The starting design is an 89-residue helical minibinder that sits against beta-carbonic anhydrase 1. Its second and fourth helices meet the end of a target helix and the loop beyond it, while its third helix faces a neighbouring acidic patch.

Target sequence: MTVTDDYLENNKRYAESFTGPLPLPPSKHVAVLACMDARLDVYRILGLGAGEAHVIRNAGGVVTDDEIRSLAISQRLLGTREIILIHHTDCGMLTFTDDAFKRDIQDETGIKPNWSAEAFPDIVEDVRQSLRRIQASPFVTLTESLRGFVFDVATGRLNEVVL

Starting binder sequence: GEMTLEELLALLEANLDIPDEYLDDFYREALRIYARYYQDMYRNGGFYNRYYYDDRYRGGRYTRRDYDTLARAAEALRELRRRYRELNR

Computed backbone of the complex, before any changes:
Amino acid sequence: MTVTDDYLENNKRYAESFTGPLPLPPSKHVAVLACMDARLDVYRILGLGAGEAHVIRNAGGVVTDDEIRSLAISQRLLGTREIILIHHTDCGMLTFTDDAFKRDIQDETGIKPNWSAEAFPDIVEDVRQSLRRIQASPFVTLTESLRGFVFDVATGRLNEVVL
Amino acid sequence: GEMTLEELLALLEANLDIPDEYLDDFYREALRIYARYYQDMYRNGGFYNRYYYDDRYRGGRYTRRDYDTLARAAEALRELRRRYRELNR
């Protein structure tokens, strides 16, 4: 028995009351980029319903070329115009360095990853760096509403980071 | 030599109100210079957070202040781009 089997059983109940398809474009015209940390329940933190926002998750809530790709598609093809970026307190990205992480992998497997782990030593500064990276992108069309936050895992509050 | 990033920002900020008849040439030239910096700072071999946080990997080419300057230049360019698009509809 795997937890996936339990989730498939839950899905049968979910489908019984499902009310049909939602429109493809997010109805609130917003893209949210947040850390994948299990403590970040993004929909509830922001009061989002299904179909209202793009929600993009990764390790750290960091901005890489892949997040720029996703934001460009979100704006250019799917009509979003606001961007919310969320880091959080007690983030695992504070606990290692890129070089040490990749060296440990290389020692175990014989292969050093050709990608960055994107570790950061400072949560607030990395929110600022991430916002600047989005601002600098020639591929992200709209940055008039580009706002970054730190979610406090102890209190549940979002604290805005100003550039 | 070529215009520095700080000179580009200063030029952009001084010319946000440039008359319409000069906007096309100004905007296109500013974009050309900006694109060289953007590719050098973010796309030349890929950008990693360690380049931002650890000076050993940048080789002294760009500071944290330079990344802020680039982002500010981008916002100035977005302002000009709005006018540019309206004039070229």

Binder Y34, Y38, A74 and R78 gather around target Q135 to V140, and binder N49, Y52 and Y53 hydrogen-bond in the patch formed by target E118, E125 and D126. Every structure and change in binding described here is computed, and none was checked by measurement. Each step modifies the best design so far, the incumbent.

The first step pairs A74L with E75Q and gives a far poorer predicted binder. In the fourth helix, A74 rested on target A136, and E75 hydrogen-bonded to target Q135 and T143. The variant cannot be placed reliably, so contacts offer no explanation.

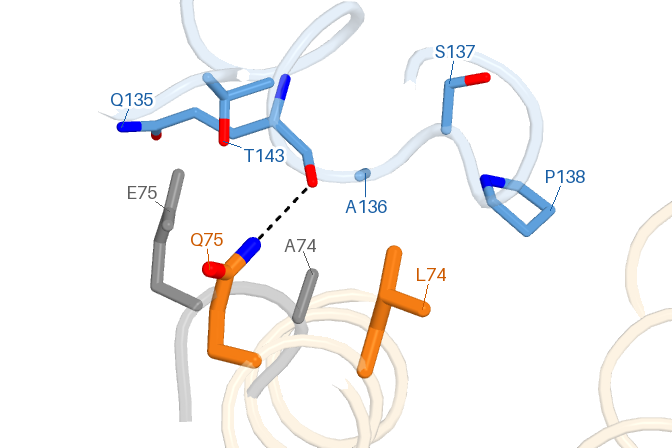
A74L and E75Q near target Q135, A136 and T143, with old side chains gray, new ones orange and target residues blue. Each close-up shows one of several predicted models, with close polar atoms joined by dashes; some don't hold up in repeat predictions, and the text doesn't count them.

L70F with E75D, on the same helix, also makes a far poorer predicted binder. Phenylalanine keeps leucine's contact with target A136, but aspartate, one carbon shorter than glutamate, loses target Q135 and T143. The binder shifts and its N49 leaves target E118. Lost reach is a plausible cause, though neither replacement is isolated.

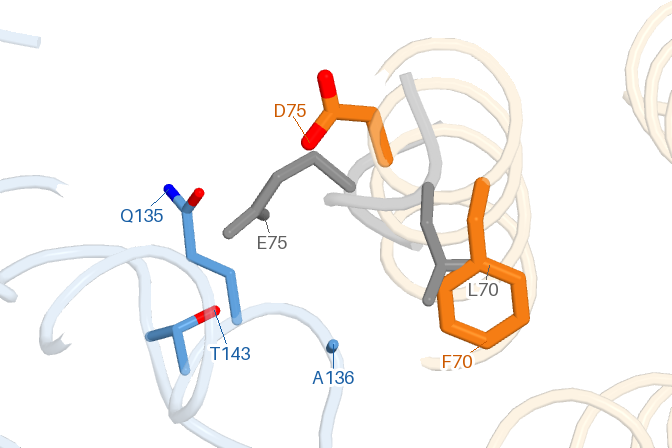
E75D and L70F with target Q135, A136 and T143.

A71R alone yields a poorer predicted binder. Arginine retains alanine's packing against target R132 and Q135 and reaches target L163, but brings a positive charge close to R132. That repulsion, and a lost hydrogen bond from binder E75 to Q135, may outweigh the added contact.

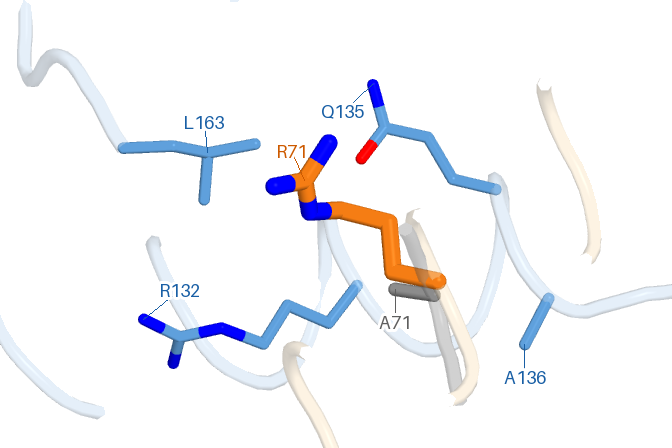
A71R with target R132, Q135 and L163.

Y48T, in the loop before the third helix, produces a better predicted binder and becomes the incumbent. Threonine gives up tyrosine's hydrogen bond to the backbone of target N114 but still touches target S116. Binder Y42 now hydrogen-bonds to target D65, and the backbone of binder F47 to target R133, although a few other contacts lapse. The smaller side chain may let the loop settle more favorably.

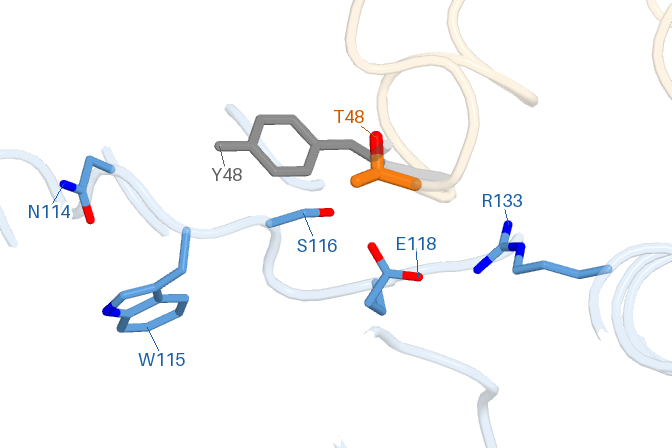
Y48T with target N114, S116 and R133.

Combining F47E, R56E and D68E leaves a much poorer predicted binder. F47 lay against target R133, while R56 and D68 formed salt bridges with target D99 and R132, respectively. None of the glutamates finds a lasting partner, and the binder moves. Extra negative charge probably suits this partly acidic surface badly.

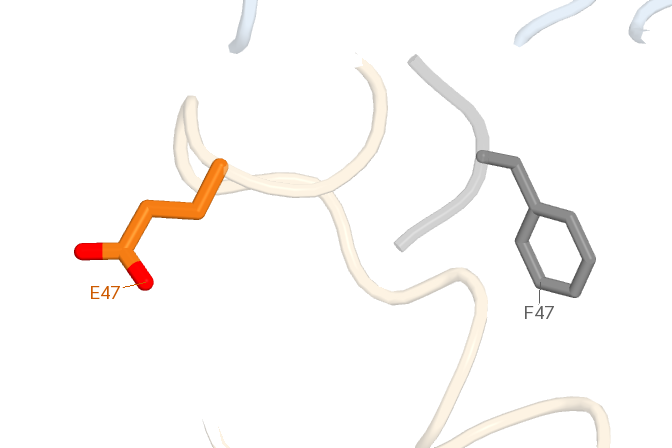
F47E, with the old binder overlaid on the new pose and no target residue near enough to draw.

F47I by itself is also a far poorer predicted binder. Isoleucine touches target S116, abandoning both the packing and the backbone hydrogen bond with target R133, and binder Y42 loses target D65. Hydrophobicity alone seems insufficient here, perhaps because a flat ring lies along arginine better than a branched chain does.

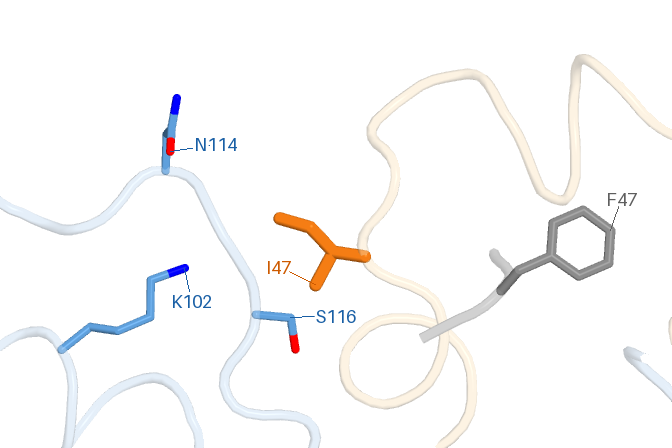
F47I with target K102, N114 and S116, the old binder overlaid on the new pose.

Y67F gives a comparable predicted binder, so the incumbent stays. Neither ring makes persistent target contact from this fourth-helix position, consistent with a dispensable hydroxyl.

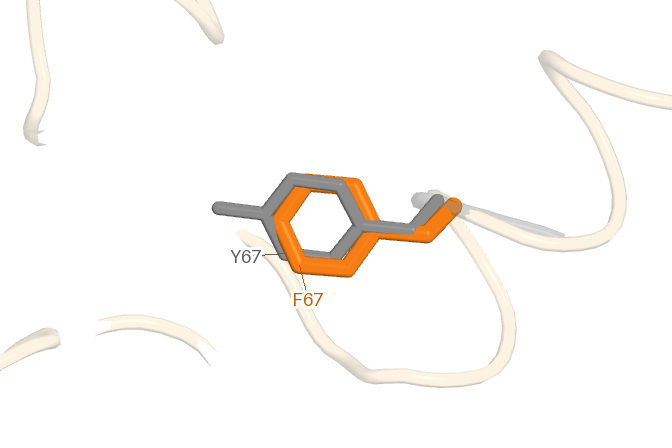
Y67F, with no target residue near enough to draw.

With Y34F and Y38T in the second helix, the design is a far poorer predicted binder. Y34 hydrogen-bonded to the backbone of target A136, and Y38 covered target P138 and F139. No dependable pose emerges, and the missing hydroxyl, the missing ring or both could be responsible.

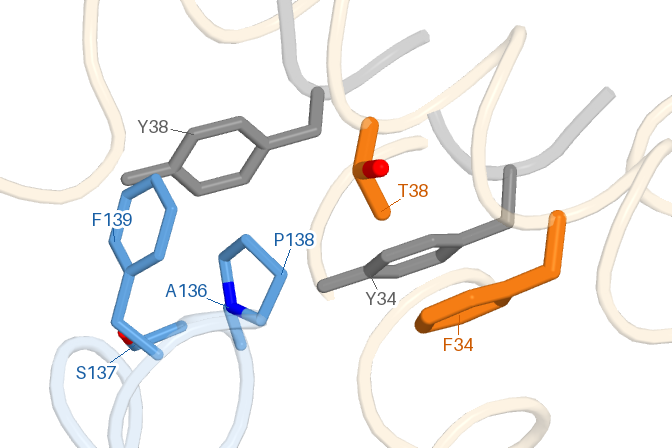
Y38T and Y34F with target A136 to F139.

The single replacement N49G makes a far poorer predicted binder. Asparagine tied the third helix to target E118, D126, Q129 and R133 through hydrogen bonds, and the variant has no trustworthy placement. Glycine removes the side-chain amide and may also loosen the helix.

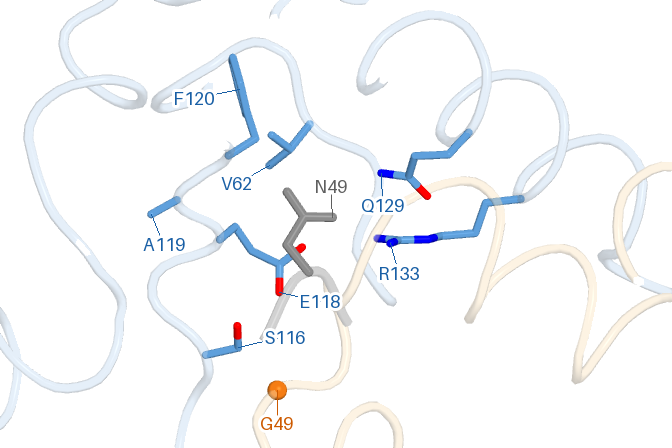
N49G overlaid on the earlier pose, with target E118, Q129 and R133.

T48Y, Y52K and E75N together result in a much poorer predicted binder. Lysine trades Y52's contacts with target E125 and Q129 for salt bridges to target E118 and D126, while the other two positions keep their partners. The binder shifts and its Y42 leaves target D65, suggesting that new charge pairs need not compensate for an altered fit.

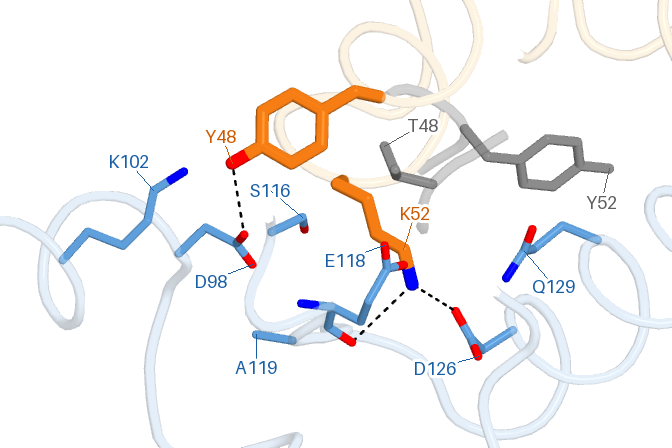
Y52K and T48Y with target S116, E118 and D126, the old binder overlaid on the new pose.

Y34M, R64Y and R81F likewise give a far poorer predicted binder. They remove the groups that linked Y34 and R81 to the target backbone at A136 and T141, and R64 to target E125. Without a credible new pose, these polar losses cannot be ranked.

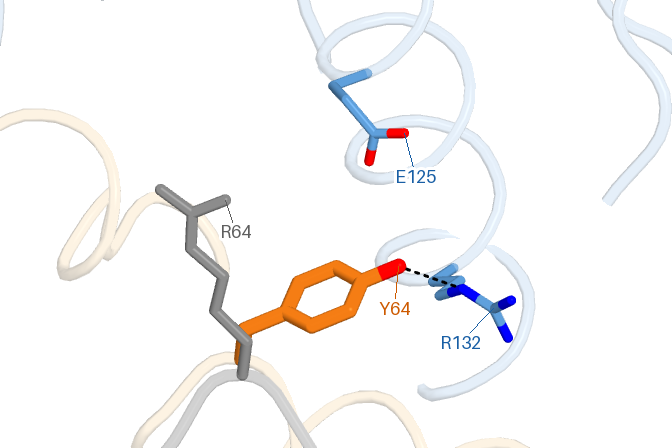
R64Y with target E125 and R132.

Y67F, A71R and A74M, all on the fourth helix, make a better predicted binder, and all are carried forward. F67 now lies against target R132 and R133. R71 hydrogen-bonds to target Q135, though it remains near the like charge of R132. Methionine spans target Q135 to P138, where alanine reached only A136. Since Y67F alone was neutral and A71R unfavorable in an earlier background, methionine is a plausible contributor, but the replacements may act jointly.

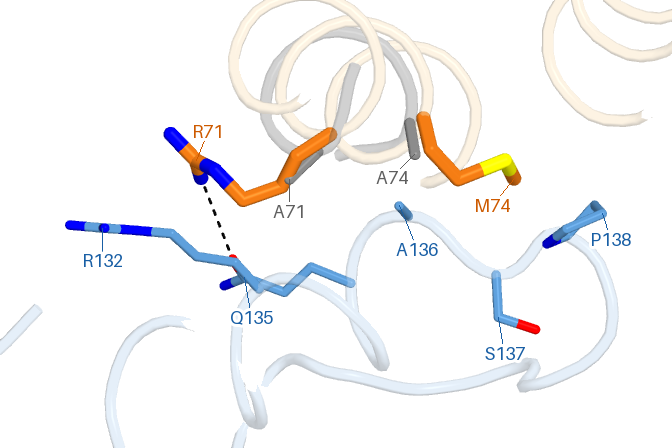
A71R and A74M with target R132 and Q135 to P138.

M41F with R71V gives a better predicted binder again, and the pair joins the incumbent. Valine loses the hydrogen bond to target Q135 but preserves packing there and on target R132, presumably relieving repulsion. Binder Y38 and F47 gain contact with target A136. Position 41 has no lasting target contact before or after, although an indirect contribution remains possible.

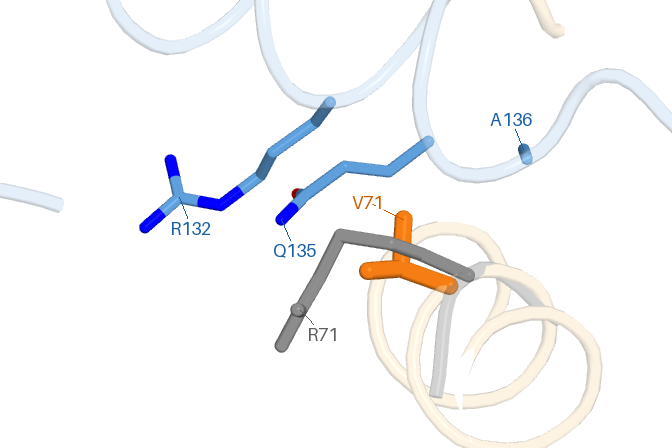
R71V with target R132, Q135 and A136.

Introducing Y53R and F67A leaves a far poorer predicted binder. Y53 nestled against target F120, P121 and E125 and hydrogen-bonded to target D126, while F67 covered target R132 and R133. Neither new residue holds a contact, so even beside acidic residues arginine apparently cannot stand in for the ring.

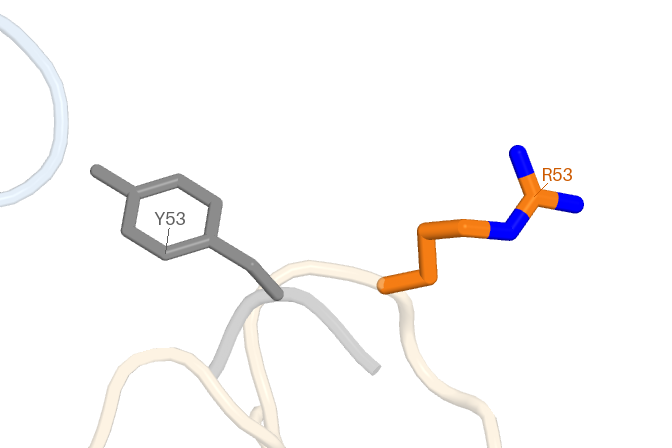
Y53R, with the old binder overlaid on the new pose and no target residue near enough to draw.

L70V with R81Y is a poorer predicted binder. Position 70 only grazes target A136 either way, whereas tyrosine loses arginine's contact with target T141. That loss may matter, as may reduced packing by binder Y38 and R78.

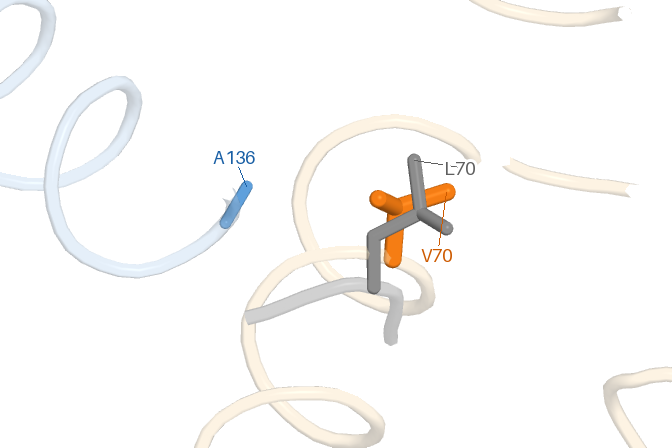
L70V with target A136.

Y34D and Y38M produce a far poorer predicted binder. The tyrosines supplied a hydrogen bond to the backbone of target A136 and packing on target A136, P138 and F139. The variant cannot be positioned with confidence, again suggesting that one or both tyrosines anchor the second helix.

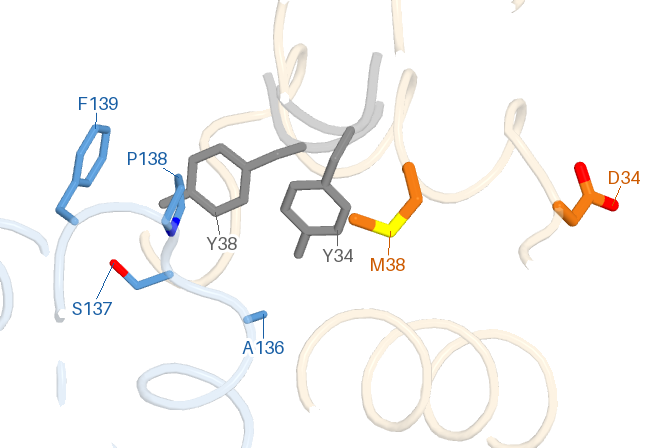
Y38M and Y34D overlaid on the earlier pose, with target A136 to F139.

Y52R with F67E makes a much poorer predicted binder. Glutamate gains a salt bridge to target R132 and a hydrogen bond to target Q129, but arginine merely brushes Q129 and loses target E125. The binder shifts and its Y53 sheds contacts. Matching charge seems a poor exchange for the two rings' packing.

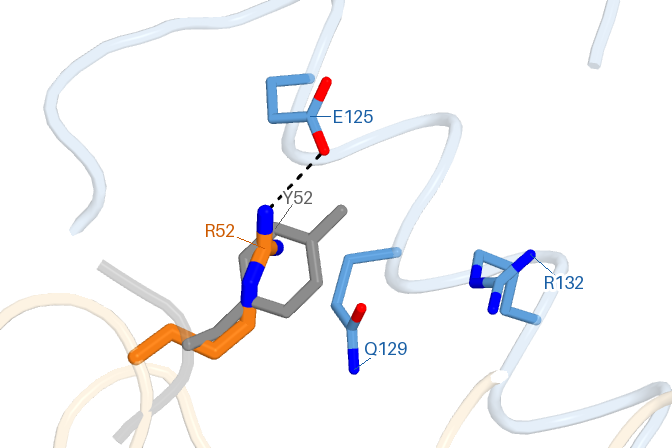
Y52R with target E125, Q129 and R132.

T48F, N49G and Y51D yield a far poorer predicted binder. Position 48 moves from target S116 to R133, glycine loses asparagine's hydrogen bonds to target E118, A119 and D126, and position 51 remains unengaged. The earlier result for N49G alone suggests that it could account for much of the decline.

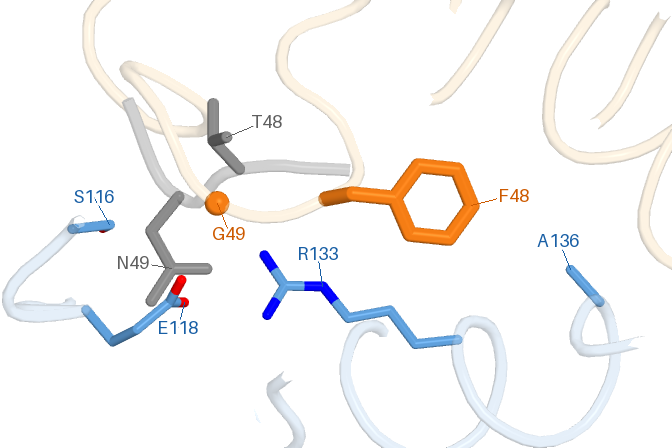
N49G and T48F with target S116, E118 and R133, the old binder overlaid on the new pose.

The best design overall carries M41F, Y48T, Y67F, A71V and A74M. It is a far better predicted binder than the start, with a confidently modelled interface.

Final binder sequence: GEMTLEELLALLEANLDIPDEYLDDFYREALRIYARYYQDFYRNGGFTNRYYYDDRYRGGRYTRRDFDTLVRAMEALRELRRRYRELNR

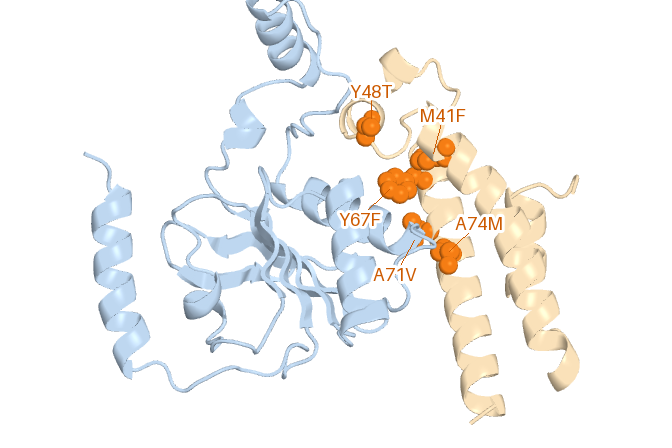
The final complex, with the target pale blue, the binder pale orange and side chains that differ from the start as orange spheres.

The predictions favor a binder that holds two neighbouring regions of this target. At the acidic patch, they favor the hydrogen-bonding amide of binder N49 and tyrosines at 52 and 53, preceded by an aromatic F47 against target R133 and a small threonine at 48. Along target R132 to T143, they favor binder tyrosines at 34 and 38, a ring at 67, a compact uncharged residue at 71 and a flexible hydrophobic methionine at 74. Binder E75 and R78 add hydrogen bonds there, and R81 reaches target T141.

Single replacements support the preferences at binder positions 47, 48, 49 and 71, while the rest depend on combined replacements or contacts alone. The predictions disfavor glycine at 49, isoleucine at 47, a positive charge at 71 beside target R132, and exchanging interface rings for charged side chains, even where a new salt bridge forms.